A phenylalanine sits on a helix of the target, an AMP-binding enzyme from Actinomycetes, with a pair of arginines just along from it and strands and loops nearby. Our binder is a helical minibinder of 94 residues. Every structure and binding effect here is computed; none is measured.

Target sequence: MIDEDGYLTITDRKADIIIRGGENIGALEVEEALLALPAVAEAAVVAAPDARLGEHAAAVLRLRPGHPAPTLDEMCAHLERAGLARQKWPEELHVVPEFPRTASGKVQKFVLRRDIAARAS

Starting binder, our first lead: SEEKKEIVEEIMEEAVEVINEVIEFLKENYPEYSINELWEIQYGMDDFLMAVKDKAKSIADEEDIEEIDDWADEMYDMVDSVRTELILLKLEQQ

Structure prediction before any mutation:
């Protein structure tokens, strides 16, 4: 489709990477660590704008019924115990009632990223 | 209908051409833009793609709407990846 005739040679680096001040953050690694929290039913980690660092990680969670949302500090303490380096800890935490998905079941991170951007404006 | 499918495909193909031109321009000119400006350019491409998607869906038969949404999601992901790569390149030059 778009990338087959050489117009888009960048397309194959999609490990879902966030660039924070020269540090590469793998969104999957952070998401997997967040899923270990008892309150978390689903986790997505997306890039958010950072004027100095380029991007930073933002966590978006759907919670299990009956569980209170963690605070940012509680989330980060959990990630520290899980062994994630500090630069990988999300700097934003958002809770949503449901994740948007394509018909094939893929989480639509574009929708999440734009939703959290609208909140910040 | 087959006529509607052809119109929708033409709309989507024209959008891909526009996005590719913007991406090629950015690949050659990104050092002249700040990090904030690179994000704003991405938002512009996102808004353009959203408008294209909405136009295509307004024309398409109901059975084709999911394909258009999937196409748009792939385009958003591609634009997102380009922004990340350009930011990485910009930071590596500092």
């Amino acid at each position: 489709m778009i990338d087959e005739d050489g117009y888009l040679t960048i397309t194959d680096r999609k490990a879902d990477i966030i660039i924070r001040g020269g540090e590469n953050i793998g969104a999957l690694e952070v998401e997997e660590a967040l899923l270990a929290l008892p309150a978390v039913a689903e986790a997505a980690v997306v890039a958010a704008p950072d004027a100095r660092l380029g991007e930073h990680a933002a966590a978006v969670l759907r919670l299990r019924p009956g569980h209170p949302a963690p605070t940012l500090d509680e989330m980060c303490a959990h990630l520290e115990r899980a062994g994630l380096a500090r630069q990988k800890w999300p700097e934003e935490l958002h809770v949503v009632p449901e994740f948007p998905r394509t018909a094939s079941g893929k989480v639509q991170k574009f929708v999440l990223r734009r939703d959290i951007a609208a909140r910040a404006s | 209908s087959e006529e509607k499918k052809e119109i929708v495909e033409e709309i989507m193909e024209e959008a891909v051409e526009v996005i590719n031109e913007v991406i090629e321009f950015l690949k050659e000119n990104y050092p002249e833009y700040s990090i904030n400006e690179l994000w704003e350019i991405q938002y512009g491409m996102d808004d353009f793609l959203m408008a294209v998607k909405d136009k295509a869906k307004s024309i398409a038969d109901e059975e084709d709407i999911e394909e258009i949404d999937d196409w748009a999601d792939e385009m958003y992901d591609m634009v997102d990846s380009v922004r990340t790569e350009l930011i990485l390149l910009k930071l590596e030059q500092q």

For binding to the target, is aspartate 80 to threonine an upgrade or a downgrade?

Prediction: A large downgrade. Asp80, on binder helix 3, forms a salt bridge with target Arg113, which neutral threonine cannot do. No reliable pose emerges, so that explanation is tentative.

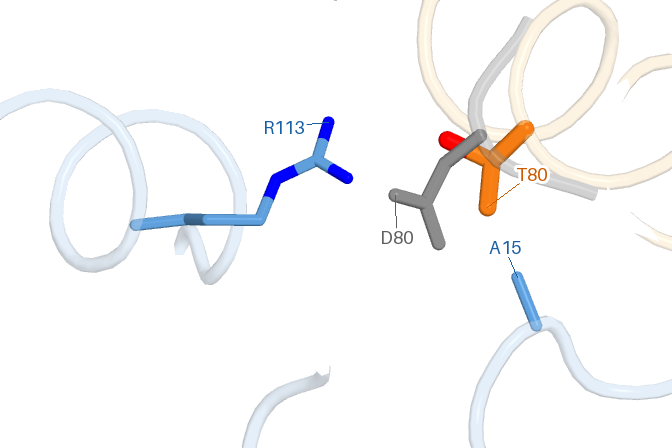
Aspartate 80 to threonine near target Ala15 and Arg113, with the old side chain gray, the new orange and target residues blue. The close-ups each come from a single predicted structure, whose polar contacts are dashed; some don't hold up in repeat predictions, and the text doesn't count them.

Is the interaction likely to be reinforced by serine 81 to asparagine?

Prediction: No, likely undermined. Ser81 grazes target Arg13 and Lys14, while asparagine finds no lasting partner. Binder Asp77 also loses its salt bridge to target Lys106, which may contribute.

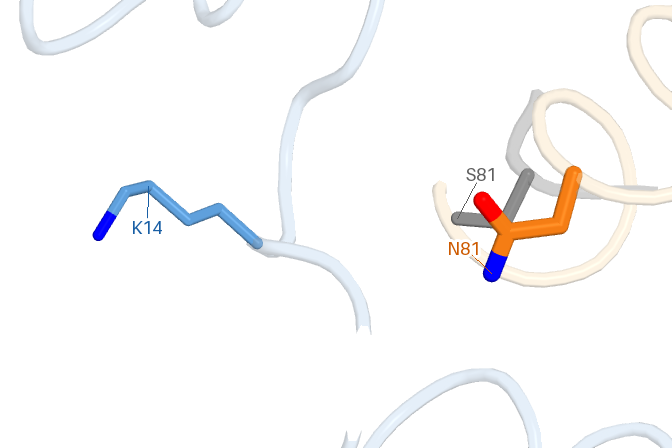
Serine 81 to asparagine near target Lys14.

Does binding rise after aspartate 77 to alanine plus isoleucine 87 to glutamate?

Prediction: No, it falls sharply, with no trustworthy pose. Asp77 pairs with target Lys106, and Ile87 rests against target Gly54 and Glu55. Losing an attraction or setting acid beside acid could each be responsible.

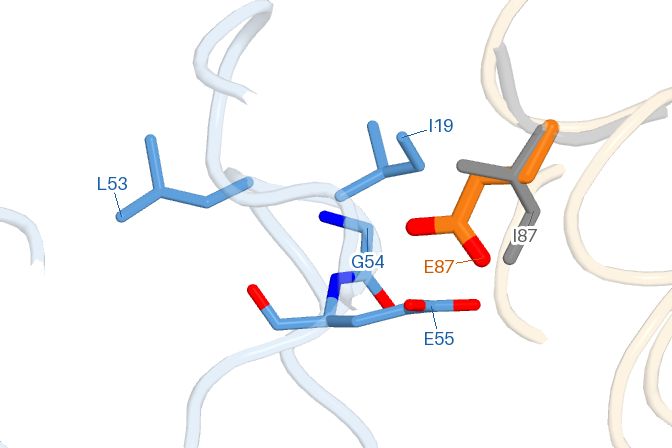
Isoleucine 87 to glutamate, overlaid on the earlier pose, near target Ile19, Gly54 and Glu55.

Is threonine 84 to lysine an upgrade or a downgrade?

Prediction: An upgrade, and this candidate becomes the current lead. Thr84 lies against target Ile19 and hydrogen-bonds to target Glu55. Lysine keeps the Ile19 contact, forms a salt bridge with Glu55 and hydrogen-bonds to the target's Ile17 backbone. Its reach and charge seem to outweigh the contacts lost elsewhere as the binder shifts.

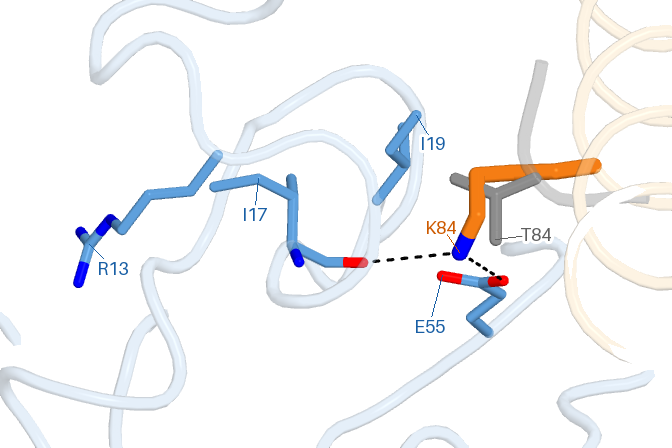
Threonine 84 to lysine near target Ile17, Ile19 and Glu55.

Are tyrosine 43 to glutamate and aspartate 80 to threonine likely to reinforce the interaction?

Prediction: No, they likely undermine it. On binder helix 2, the Tyr43 ring lies against target Arg114 and Ala117, whereas glutamate only skims the surface. Thr80 also gives up the bridge to target Arg113, so either loss may count.

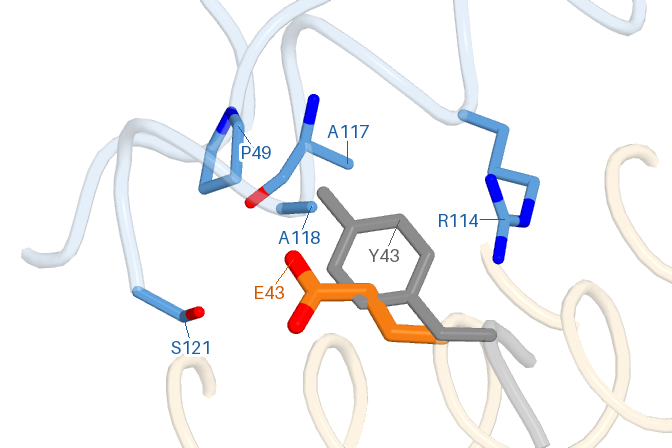
Tyrosine 43 to glutamate near target Pro49, Arg114 and Ala117.

Does binding rise after aspartate 47 to serine, methionine 50 to tryptophan, aspartate 77 to glutamate and arginine 83 to glutamine?

Prediction: No, it falls steeply. Tryptophan keeps methionine's contact with target Phe110 and adds target Val111, while Glu77 merely brushes target Lys106. But the pose moves, and binder positions 47 and 83 lose their salt bridges to target Arg114 and Glu55, respectively. We cannot single out a cause.

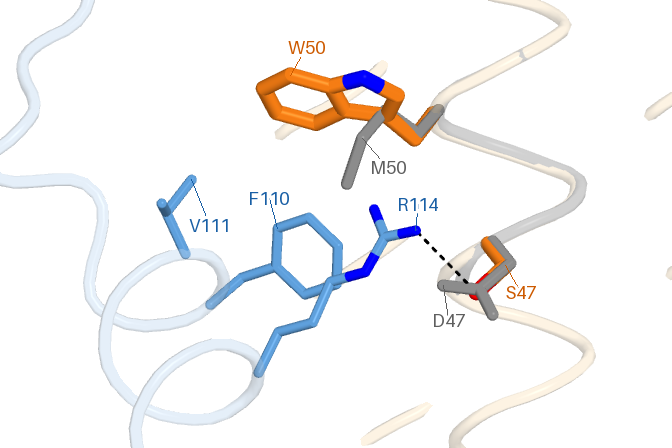
Methionine 50 to tryptophan and aspartate 47 to serine near target Phe110, Val111 and Arg114, with the old binder overlaid on the new pose.

Is aspartate 46 to glutamate with aspartate 73 to glutamine an upgrade or a downgrade?

Prediction: An upgrade, and both are carried forward. In the current lead, Asp46 bridges to target Arg113 only. Glutamate, a carbon longer, also pairs with target Arg114 and leans on it and target Phe110. That plausibly offsets Gln73 giving up the salt bridge to target Lys106.

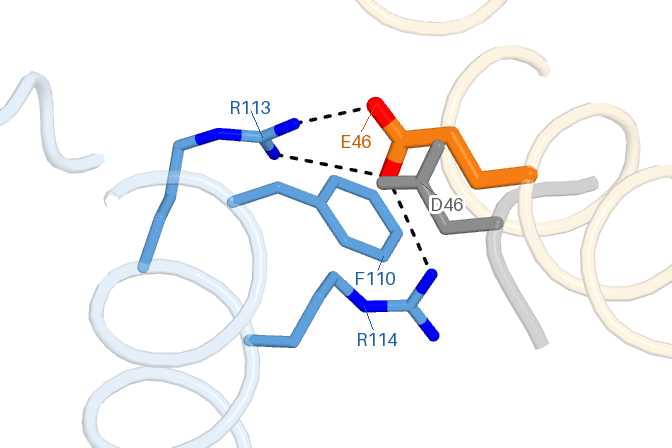
Aspartate 46 to glutamate near target Phe110, Arg113 and Arg114.

Is the interaction likely to be reinforced by serine 81 to alanine and isoleucine 87 to methionine?

Prediction: No, likely left as is, and we keep the current lead. Position 81 makes no lasting contact either way. Methionine extends isoleucine's contact with target Gly54 to target Ile19 and Glu55, yet touching more brings no evident net gain.

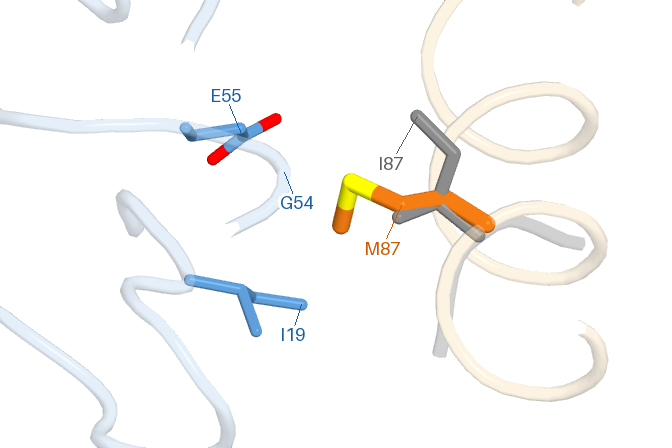
Isoleucine 87 to methionine near target Ile19, Gly54 and Glu55.

Does binding rise after lysine 5 to arginine, alanine 72 to glutamate, serine 81 to asparagine and leucine 88 to glutamine?

Prediction: Yes, it rises, and all four join the current lead. Glu72 reaches target Phe110, which alanine does not, and Gln88 preserves leucine's contact with target Ile19. Positions 5 and 81 stay off the target. Binder Tyr43 gains a backbone hydrogen bond with target Arg114, while binder Glu46 and Met50 leave Phe110. The credit cannot be divided.

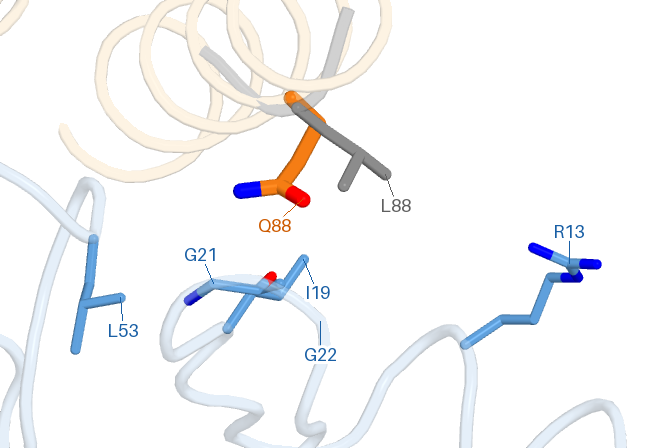
Leucine 88 to glutamine near target Ile19, Gly21 and Leu53.

Is arginine 83 to glutamine with leucine 91 to phenylalanine an upgrade or a downgrade?

Prediction: A large downgrade. Phenylalanine settles on target Gly21, which leucine only grazes, but Gln83 abandons the salt bridge to target Glu55, and binder Trp39 and Gln88 lose packing. Both candidates with Gln83 fare badly, suggesting that the charge matters, though neither isolates it.

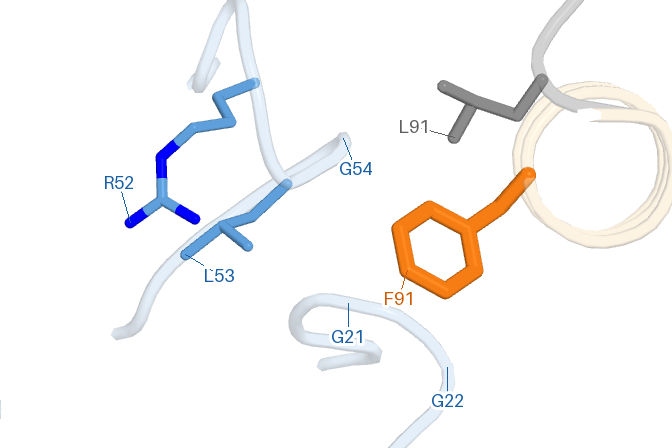
Leucine 91 to phenylalanine near target Gly21, Arg52 and Leu53.

Will aspartate 80 to threonine and lysine 84 to asparagine reinforce the interaction?

Prediction: No, they likely undermine it severely. Short, neutral Asn84 still touches target Ile19 but loses lysine's bonds to target Ile17 and Glu55, a plausible cause. Position 80 has only faint contact before and after, although every candidate with Thr80 has lost ground.

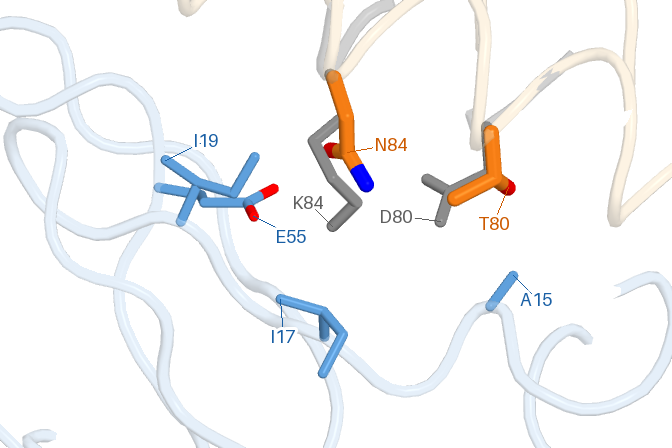
Lysine 84 to asparagine and aspartate 80 to threonine near target Ala15, Ile17, Ile19 and Glu55, with the old binder overlaid on the new pose.

Does binding rise after tyrosine 43 to glutamate and glutamine 88 to leucine?

Prediction: No, it drops a long way. Residue 88 meets target Ile19 in either form, but Glu43 loses tyrosine's packing on target Arg114 and Ala117, along with the backbone hydrogen bond. Even beside arginines, an acid seems a poor replacement for this ring.

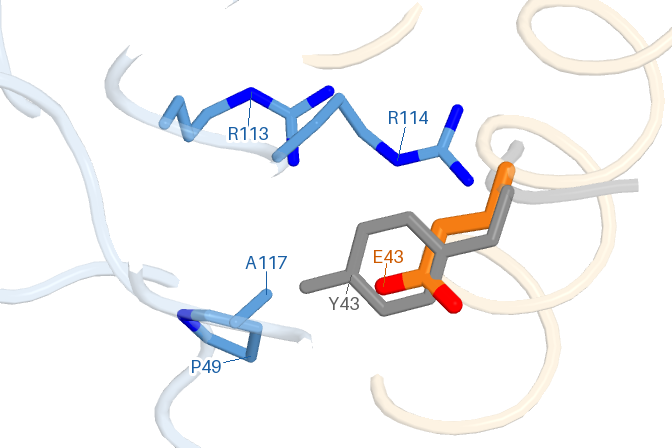
Tyrosine 43 to glutamate near target Arg113, Arg114 and Ala117.

Is glutamate 46 to aspartate with asparagine 81 to serine an upgrade or a downgrade?

Prediction: A downgrade. Position 81 remains out of contact, while the shorter Asp46 loses its bridges to target Arg113 and Arg114. Binder Tyr43 and Asp47 also let go of Arg114, though binder Asp80 picks up Arg113. Reach appears to matter even at equal charge.

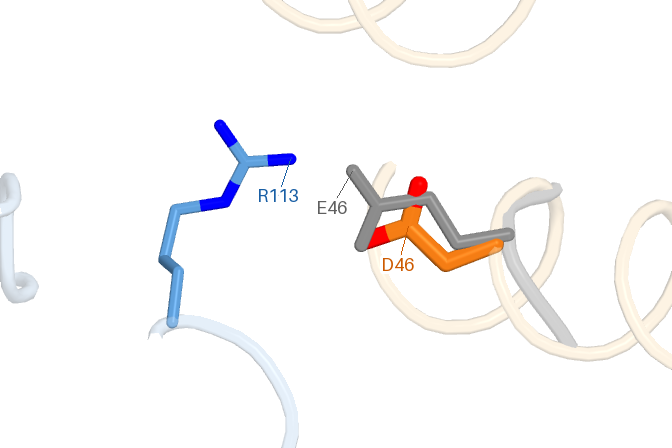
Glutamate 46 to aspartate near target Arg113, with the old binder overlaid on the new pose.

Is the interaction likely to be reinforced by aspartate 47 to serine and tyrosine 76 to valine?

Prediction: Yes, likely reinforced, and this becomes the current lead. Ser47 trades a salt bridge with target Arg114 for a hydrogen bond, and Val76 keeps tyrosine's contact with target Phe110. Binder Met50 now packs against both, and binder Trp39 against target Arg113. Perhaps the smaller side chains let their neighbors settle closer.

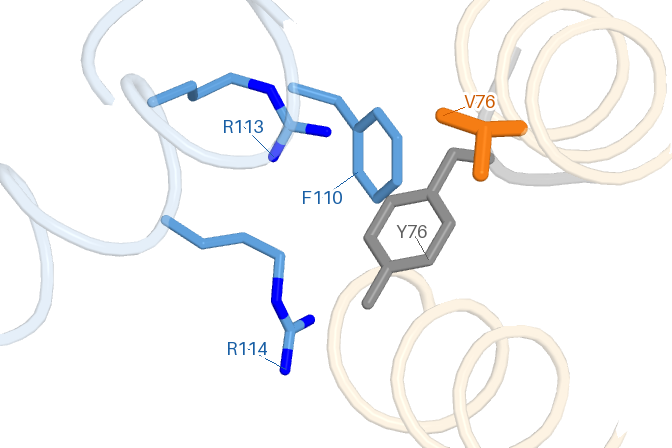
Tyrosine 76 to valine near target Phe110, Arg113 and Arg114.

Does binding rise after glutamate 72 to isoleucine?

Prediction: No, it falls. Glutamate lies against target Phe110, while isoleucine makes no lasting contact. The longer, flexible chain probably reaches a ring that the branched one cannot, however hydrophobic it is.

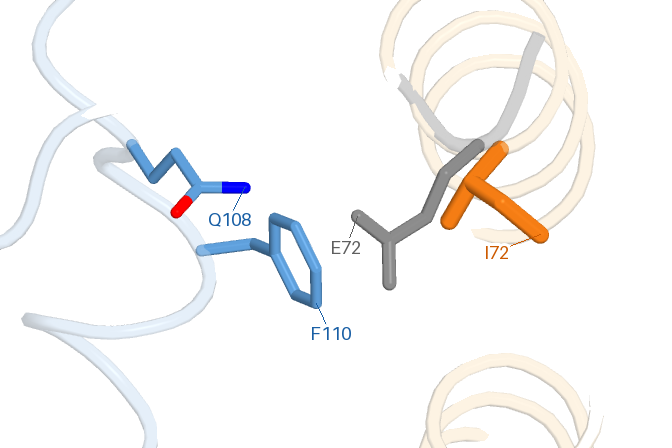
Glutamate 72 to isoleucine near target Gln108 and Phe110.

Is valine 76 to asparagine an upgrade or a downgrade?

Prediction: A large downgrade. Both touch target Phe110, but a polar amide is presumably a poorer partner for that ring. Binder Tyr43 and Glu46 also lose their bonds to target Arg114.

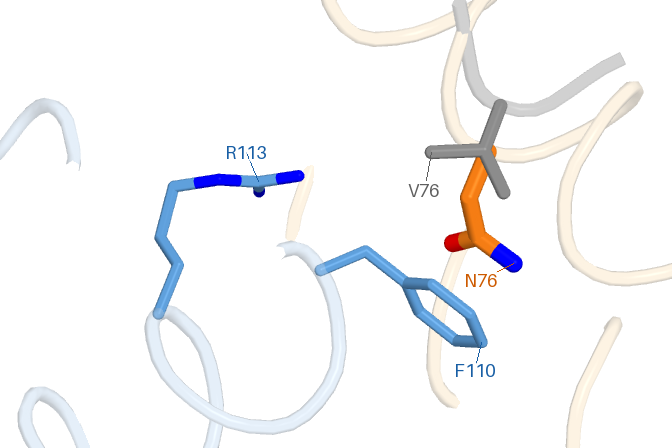
Valine 76 to asparagine near target Phe110 and Arg113.

Are glutamine 42 to arginine and glutamate 46 to lysine likely to reinforce the interaction?

Prediction: No, they likely undermine it badly, and no dependable pose is found. Gln42 brushes target Arg113, and Glu46 pairs with target Arg113 and Arg114. Placing positive charges at both positions would be expected to repel those arginines.

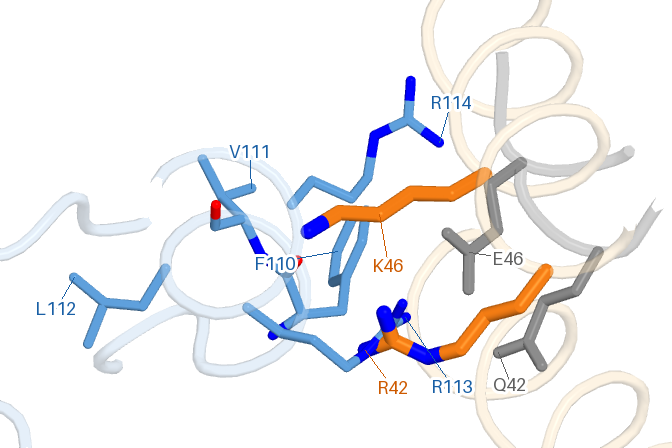
Glutamate 46 to lysine and glutamine 42 to arginine, overlaid on the earlier pose, near target Phe110, Arg113 and Arg114.

Does binding rise after aspartate 69 to threonine, glutamate 72 to tyrosine, valine 76 to isoleucine and leucine 91 to glutamine?

Prediction: No, it falls heavily. Tyr72 and Ile76 still meet target Phe110, and Gln91 gains a hydrogen bond to the target's Arg52 backbone. But Thr69 loses aspartate's hold on target Thr102 and Ala103, the pose shifts, and binder Met50 leaves Phe110. No single substitution can be blamed.

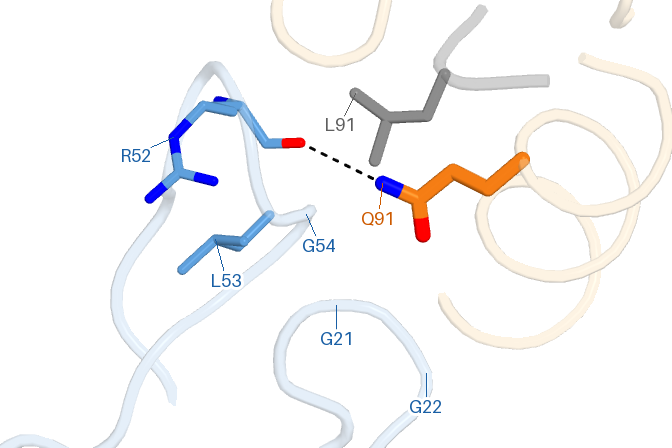
Leucine 91 to glutamine near target Gly21, Arg52 and Leu53.

Is glutamate 46 to aspartate with methionine 50 to tyrosine an upgrade or a downgrade?

Prediction: A large downgrade. Asp46 again loses the bridges to target Arg113 and Arg114. Tyr50 keeps methionine's contact with Arg114 but not with target Phe110, and binder Tyr43 and Ser47 lose their hydrogen bonds to Arg114. Both substitutions may contribute.

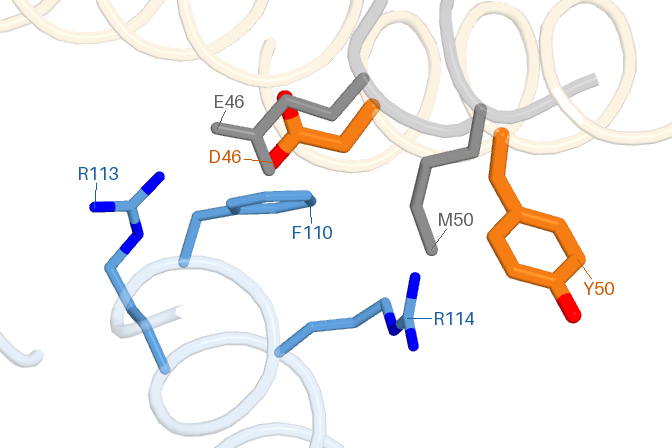
Glutamate 46 to aspartate and methionine 50 to tyrosine near target Phe110, Arg113 and Arg114.

The best design overall is thus the lead that gained Ser47 and Val76, and it also carries Arg5, Glu46, Glu72, Gln73, Asn81, Lys84 and Gln88. It is predicted to bind far better than the start, with a confidently modelled interface.

Final binder: SEEKREIVEEIMEEAVEVINEVIEFLKENYPEYSINELWEIQYGMESFLMAVKDKAKSIADEEDIEEIDDWEQEMVDMVDNVRKELIQLKLEQQ

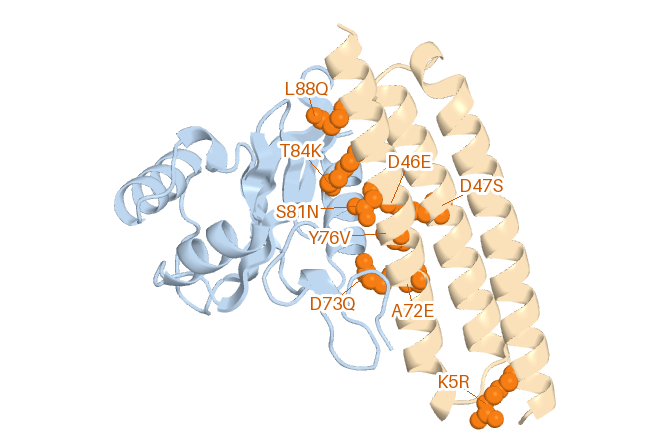
The whole final complex, with the target pale blue, the binder pale orange and side chains that differ from the start as orange spheres.

So what does this target want? At its Arg113 and Arg114, the predictions favor a long acid at binder position 46, with Tyr43 and Ser47 alongside. Around target Phe110 they favor flexible Met50, far-reaching Glu72 and small, nonpolar Val76. At target Glu55 they favor positive charges at binder positions 83 and 84, with Lys84 also reaching the target's Ile17 backbone and Ile19. Binder Trp39, never varied, lies across target Ala47, Pro49 and Arg113, while binder Asp69 holds the target loop at Thr102 and Ala103.

The predictions disfavor threonine at binder position 80, isoleucine at 72 and asparagine at 76. With less certainty, because these came with other substitutions, they also argue against a shorter or positive residue at 46, glutamate at 43, bulky rings at 50 and neutral residues at 83 or 84.